# Side-chain recognition at the PRC barrel of RimM

A protein surface that mixes exposed hydrocarbon with acidic and polar groups poses a problem of balance: a partner has to cover the former without stranding the latter away from water. The PRC barrel domain of ribosome maturation factor RimM from Photobacterium profundum presents such a surface, built from strands and the loops around them. Its partner here is a helical minibinder of 65 residues.

Target sequence: GEEFYWRELYGMSVVTTEGYDLGKVTDILETGSNDVLVVKANLKDAFGQKERLIPFLDEQVIKSIDRTAQRIEVDWDPGF

Starting binder sequence: SVDEEAERAMERFKRAAKNVLKRKRARKGGKKLSPEDERAIREFIQANHDLFIALIRRSLARAAQ

Structure prediction before any mutation:
């Protein structure tokens, strides 16, 4: 179910559609409708972020999930 | 415009989501939700829904161009 999918997402890399590595999934805020990925930024993040909150909105934000590569592709502004 | 609406919705989402996360992290030993926690969660759910709608509208507008 959905709980199984969330466990699979922990630790995945999150990369923008323009190629920027936002960091790794460390937590998920569950809301009952659309959940939110908590993404811990890499050290020396170019945008000065330590953590990003990325809504799990399929198609609108989440563009692909590659379970083999352990990577989630998102349409997201890294400065946000 | 749809771009401006999406930007406002993103700002609301960011603020509401950060508040919920902060409150989740502050709860000791998995304590019960306070009325303030419940309010923060409701505001976050609304902001998340509004963002979803704003992004759909922006996507539709871009496809029509």
């Amino acid at each position: 179910g959905e709980e199984f999918y969330w466990r699979e997402l922990y630790g995945m890399s999150v990369v923008t559609t323009e190629g920027y590595d936002l960091g790794k999934v460390t937590d998920i805020l569950e809301t009952g409708s659309n959940d939110v990925l908590v993404v811990k930024a890499n050290l020396k993040d170019a945008f000065g972020q330590k953590e990003r909150l990325i809504p799990f909105l399929d198609e609108q934000v989440i563009k692909s999930i590659d379970r083999t590569a352990q990577r989630i592709e998102v349409d997201w502004d890294p400065g946000f | 415009s749809v771009d401006e609406e999406a930007e406002r919705a993103m700002e609301r989402f960011k603020r509401a989501a950060k508040n919920v996360l902060k409150r989740k992290r502050a709860r000791k030993g998995g304590k019960k939700l306070s009325p303030e926690d419940e309010r923060a969660i409701r505001e976050f759910i609304q902001a998340n829904h509004d963002l979803f709608i704003a992004l759909i509208r922006r996507s539709l507008a871009r496809a029509a161009q």

All structures and binding effects described here are computed, and none has been measured.

In the starting model, binder helix 1 lies across target L29, V36, V38, L53 and P55, reaches the terminal F80, and forms salt bridges with target D27 and E51. Helix 2 also meets V36 and P55, along with target loop residues T31, N34, L57 and Q60. Each trial alters the current lead, the best design so far, and is judged against it.

## Contacts of the two helices

Trial 1 makes the mutation K to V at position 24, and the predicted affinity is conserved. In helix 1, binder K24 forms a salt bridge with target D27, whereas valine finds no lasting partner. The binder shifts: its L21 gains target E51, R52 and L53, while its M10, F13 and K18 give up some packing. The bridge appears dispensable, and the starting design remains the current lead.

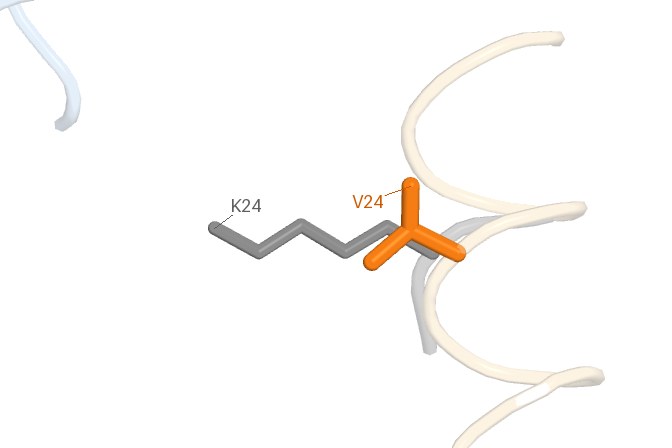
K to V at position 24, with the old binder overlaid on the new pose, the old side chain gray and the new one orange; target residues, blue in close-ups, are too distant to appear here. The close-ups each come from a single predicted structure, whose polar contacts are dashed; a bond that most other predictions lack is treated as absent in the text.

When trial 2 introduces F to K at position 13, the modelled complex is far weaker. This helix 1 phenylalanine rests on target V36, L53 and P55, a nonpolar patch on the strands. With lysine, the binder cannot be placed reliably, probably because a charged group is a poor substitute for a ring on such a surface.

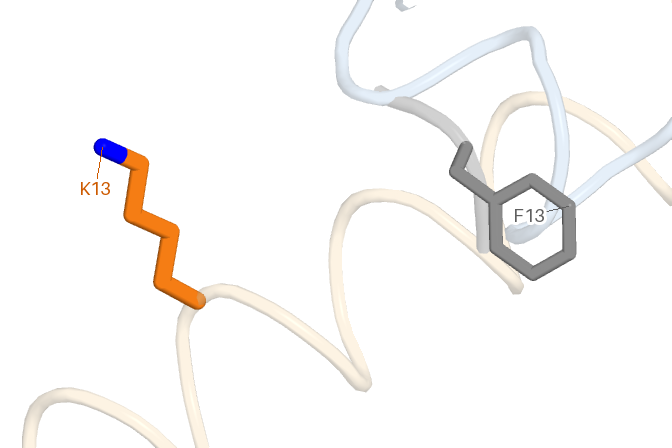
F to K at position 13, with the old binder overlaid on the new pose and no target residue near enough to draw.

For I to T at position 56, in trial 3, the prediction is essentially unaltered binding. The helix 2 isoleucine lies against target Q60, which threonine only grazes. Binder L55 also loses Q60, while binder K14 and K24 gain hydrogen bonds to the target backbone and binder L51 reaches target L57. These exchanges may cancel, and the mutation is not kept.

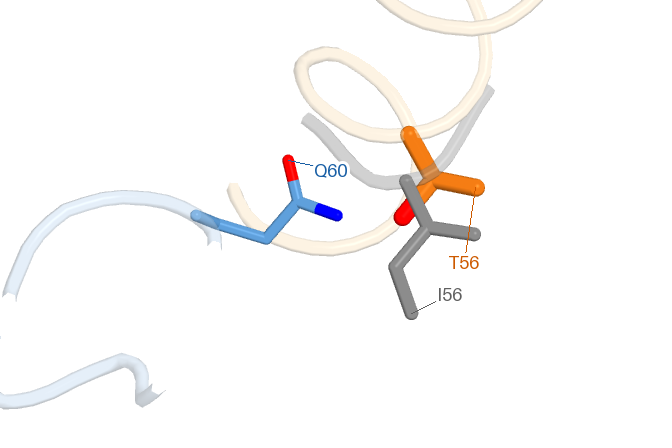
I to T at position 56, beside target Q60.

Trial 4 evaluates K to N at position 14, and the computed verdict is strongly unfavorable. Binder K14, in helix 1, leans on target F80, and the asparagine variant has no dependable bound arrangement. Lysine offers an aromatic ring a long hydrocarbon stem, which the short, polar asparagine plausibly cannot replace.

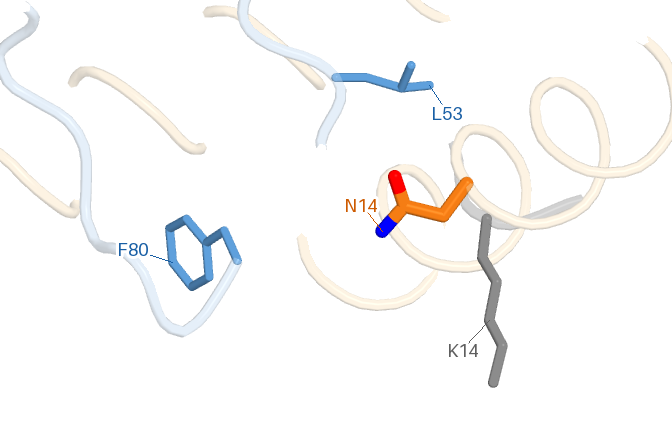
K to N at position 14, with target L53 and F80 and the old binder superposed on the new pose.

Introduced in trial 5, D to E at position 3 leaves the predicted affinity about the same. Neither acid holds a target contact from this site near the start of helix 1. The pose nevertheless shifts, with binder F44 leaving target T31 and V36, and binder L33 and E38 meeting target L29 and T31, respectively. Local contacts do not explain the movement, and the current lead stands.

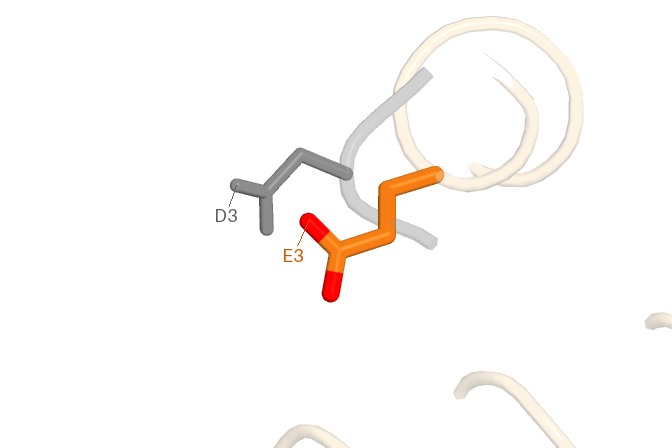
D to E at position 3, with the old binder overlaid on the new pose and no target residue in range.

## Across the strands and flanking loops

When trial 6 combines K to Q at position 24, N to Y at position 48, F to G at position 52 and I to T at position 56, the complex is predicted to be slightly weaker. The binder adopts a different pose, in which its Q24 replaces the salt bridge to target D27 with a hydrogen bond and touches target L29. Binder Y48 trades a hydrogen bond to the backbone of target N34 for packing against target P55, L57, V61 and W76.

Meanwhile, binder G52 and T56 lose their predecessors' hold on the target loop bearing L57 and Q60, and glycine may also loosen helix 2. The separate effects cannot be resolved, and the set is dropped.

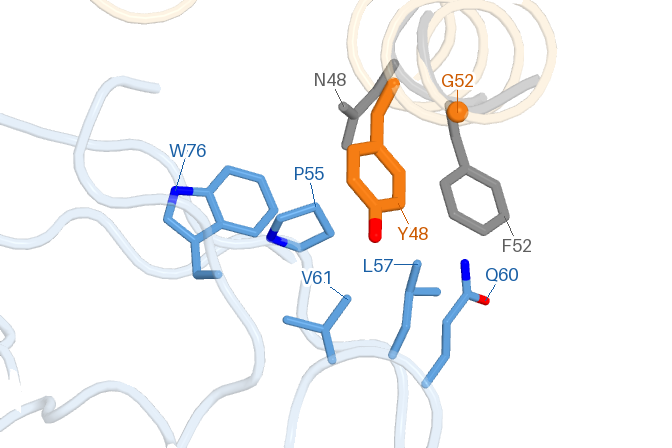
N to Y at position 48 and F to G at position 52, with target P55, L57, Q60, V61 and W76 and the old binder overlaid on the new pose.

Trial 7 brings together E to L at position 7, E to A at position 11, K to R at position 18 and F to E at position 52, and the model returns improved binding. Binder L7 settles against target F80, where glutamate had no stable contact, and position 11 still only brushes that ring. Binder R18 keeps the contact with target L53 and adds a hydrogen bond to the backbone of target E51.

In helix 2, E52 retains target L57 but loses Q60, and binder L51 gains target L57 and W76. Better cover of nonpolar surface is a reasonable explanation, though no single mutation can take the credit. All four pass into the current lead.

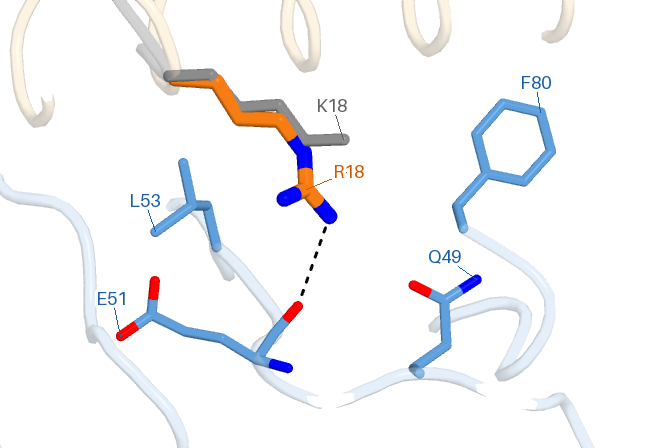
K to R at position 18, among target Q49, E51, L53 and F80.

Trial 8 tests V to D at position 20, K to I at position 24, I to S at position 45 and L to S at position 55, and the predicted effect is strongly unfavorable. Beforehand, binder V20 and K24 skim the region around target L29, while binder I45 and L55 rest on target S33 and Q60, respectively. Afterward, no trustworthy pose emerges. A carboxylate near target L29 and the loss of hydrocarbon from helix 2 could both contribute.

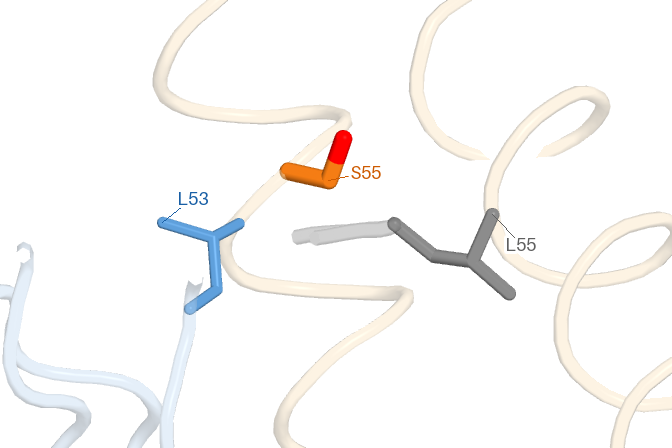
L to S at position 55, with target L53 and the old binder superposed on the new pose.

## The terminal aromatics and the strand face

In trial 9, M to W at position 10 severely compromises the predicted affinity. Binder M10, in helix 1, lies against target W76 and F80. Tryptophan keeps both and adds target D77, and binder K14, R18 and L21 also gain contacts. However, binder F13 loses target L53 and W76, and binder A17 loses L53. The large indole seems to make room for itself at the expense of central packing.

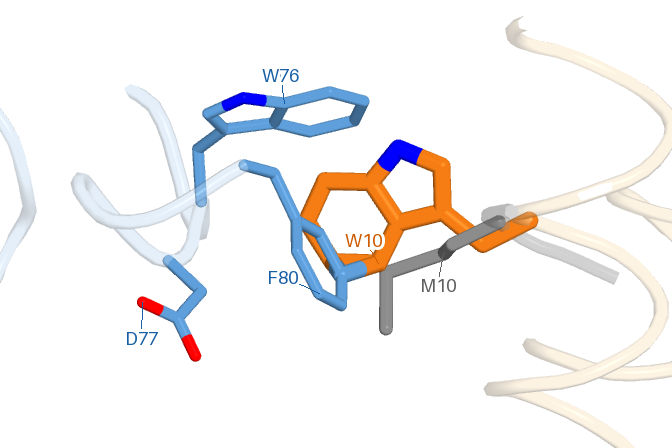
M to W at position 10, beside target W76, D77 and F80.

With A to M at position 17, L to F at position 21, F to S at position 44 and L to V at position 51, the complex in trial 10 is expected to be far weaker. In the current lead, binder A17 meets target L53, and binder L21 meets target L29 and V38. From helix 2, F44 covers target T31 and V36, and L51 covers target P55, L57 and W76. The variant has no reliable placement. Enlarging side chains on one helix while shrinking them on the other may spoil the fit, but the blame cannot be apportioned.

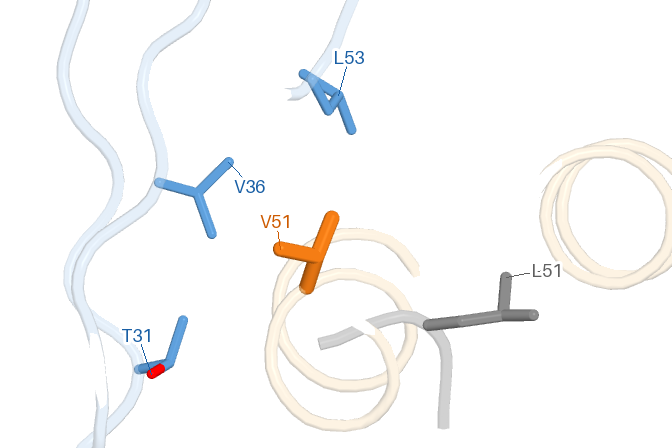
L to V at position 51, with target T31, V36 and L53 and the old binder overlaid on the new pose.

For trial 11, with F to K at position 13, L to W at position 21, I to N at position 56 and S to H at position 59, the calculation gives greatly impaired binding. The original residues span the interface, from binder L21 on target L29 and V38 to binder I56 and, faintly, S59 at target Q60. The new complex is too uncertain for its contacts to be read. Lysine at position 13 is highly damaging alone in trial 2 and may suffice here, so little can be inferred about the other three mutations.

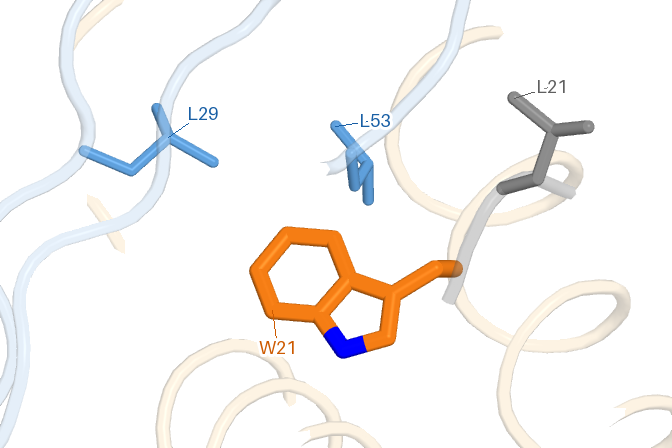
L to W at position 21, with target L29 and L53 and the old binder superposed on the new pose.

Trial 12 examines A to E at position 11, and the computed effect is neutral. The restored glutamate and binder K14 both lie against target F80, while binder F13, R18 and L51 each lose some contact. This reversal suggests that alanine contributes little to the gain in trial 7, although A11 stays in the current lead.

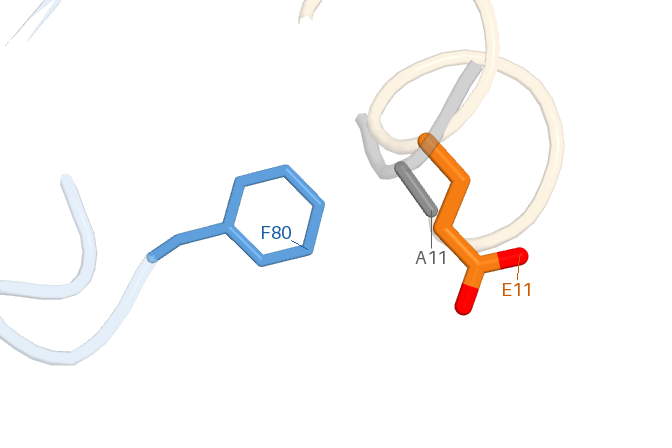
A to E at position 11, next to target F80.

## Along helix 1

Introduced in trial 13, K to D at position 22 improves the predicted affinity. Neither residue has a persistent contact with the target. One helical turn away, however, binder R18 exchanges its hydrogen bond to the backbone of target E51 for a salt bridge with the same residue. The aspartate may help orient the arginine or ease repulsion in a very basic stretch of the binder, though the contacts establish neither idea. D22 is carried forward.

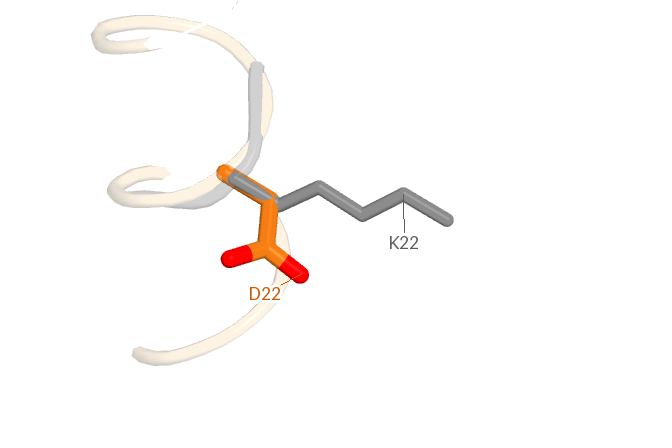
K to D at position 22, with no target residue close enough to show.

When trial 14 introduces R to K at position 15, the modelled complex is about as tight as before. Neither side chain engages the target steadily, and the positive charge is preserved. Binder F13 loses target L53 without evident cost, so that loss alone is unlikely to explain trial 9. The current lead keeps R15.

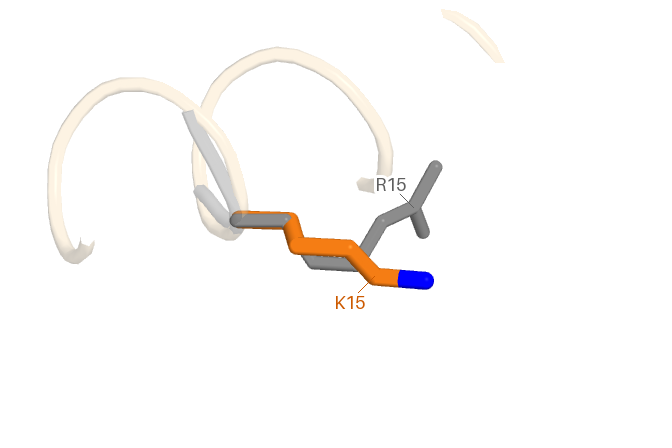
R to K at position 15, with no target residue within drawing distance.

For M to R at position 10, in trial 15, the prediction is impaired binding. Arginine still lies against target W76 and F80, but binder L7, F13 and V20 lose target F80, L53 and L29, respectively. New contacts, including a salt bridge from binder K24 to target D27, apparently do not compensate. Like the indole, the broad guanidinium group may disturb the seating of helix 1.

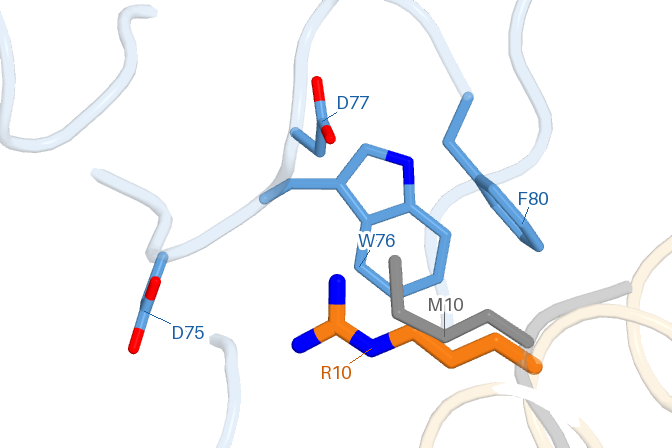
M to R at position 10, among target D75, W76, D77 and F80.

Trial 16 evaluates K to W at position 24, and the predicted effect is unfavorable. Binder K24 now only grazes target I28 and L29. Tryptophan rests on target D27, and despite small gains along helix 1, binder I45 and N48 lose their contacts with target S33. Since valine is tolerated in trial 1, a bulky ring beside a carboxylate is a likelier cause than the missing charge.

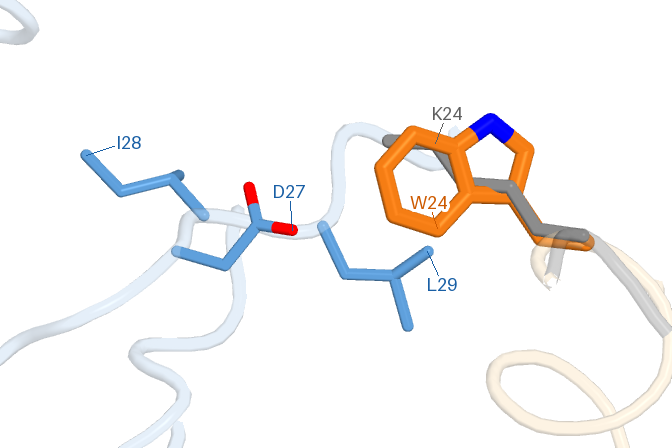
K to W at position 24, beside target D27, I28 and L29.

## From the target's N34 loop to its C terminus

In trial 17, N to F at position 48 gives a higher predicted affinity. In the current lead, this helix 2 asparagine makes a hydrogen bond to target S33. Phenylalanine gives that up and spreads over target N34, V36, P55 and L57. Binder F44 and I45 also gain target N34, while I45 leaves target S33 and binder L51 leaves target L57. Burying this largely nonpolar patch probably repays more than a hydrogen bond for which water competes.

Tyrosine reaches part of the same patch in trial 6, but its effect there is entangled with three other mutations and a different pose. F48 joins the current lead.

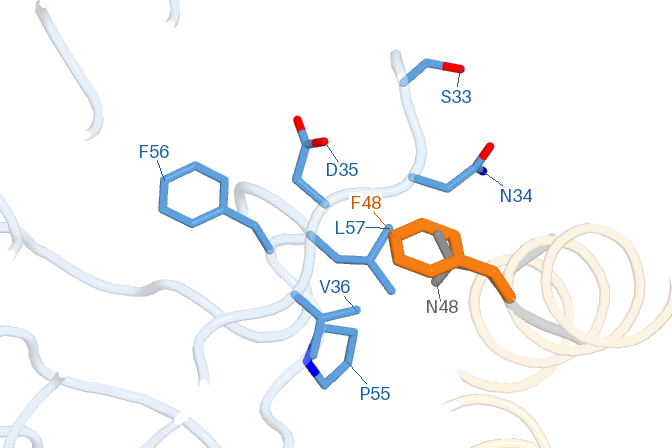
N to F at position 48, with target S33, N34, D35, V36, P55, F56 and L57.

When trial 18 introduces M to K at position 10, the predicted strength of the complex is little different. Lysine preserves the contacts with target W76 and F80. Binder K14 and L21 gain contacts, while binder A17 and L51 lose some. Set beside tryptophan and arginine, each tried in an earlier lead, this suggests that a slender, flexible shape matters more here than the absence of charge. M10 is retained.

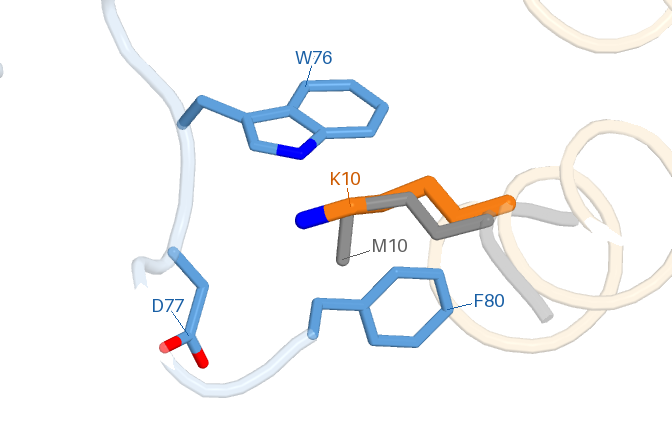
M to K at position 10, beside target W76, D77 and F80.

## The interface as a whole

The best design overall is that of trial 17, which is predicted to bind far better than the start. It carries L7, A11, R18 and E52 from trial 7, D22 from trial 13, and F48.

Final binder sequence: SVDEEALRAMARFKRAARNVLDRKRARKGGKKLSPEDERAIREFIQAFHDLEIALIRRSLARAAQ

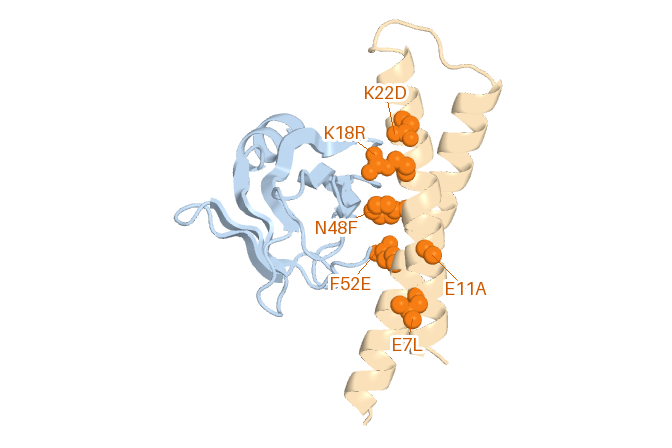
The whole final complex, with the target pale blue, the binder pale orange and the side chains that differ from the start as orange spheres.

The predictions favor a hydrophobic center spanning both helices. An aromatic ring at binder position 13 covers target V36, L53, P55 and W76, and another at position 48 covers target N34, V36, P55 and L57. The binder's small A17 and nonpolar V20, L21, F44, I45, L51 and L55 extend this surface, although they are varied only in combination.

Around target W76 and F80, the favored design places leucine at binder position 7 and a slender chain at position 10, where methionine and lysine both serve. Lysine is much preferred to asparagine at position 14, even though its contact with target F80 comes and goes. At the polar margin, binder R18 and R25 pair with target E51, and aspartate is favored over lysine at position 22 without a steady contact of its own. Binder positions 3, 11, 15, 24 and 56 each tolerate at least one substitution.

The models disfavor lysine in place of the ring at position 13, broad side chains at position 10, tryptophan at position 24, and simultaneous changes in size or polarity at several packing positions. They favor added contact chiefly when the existing cover of the target's strands stays in place.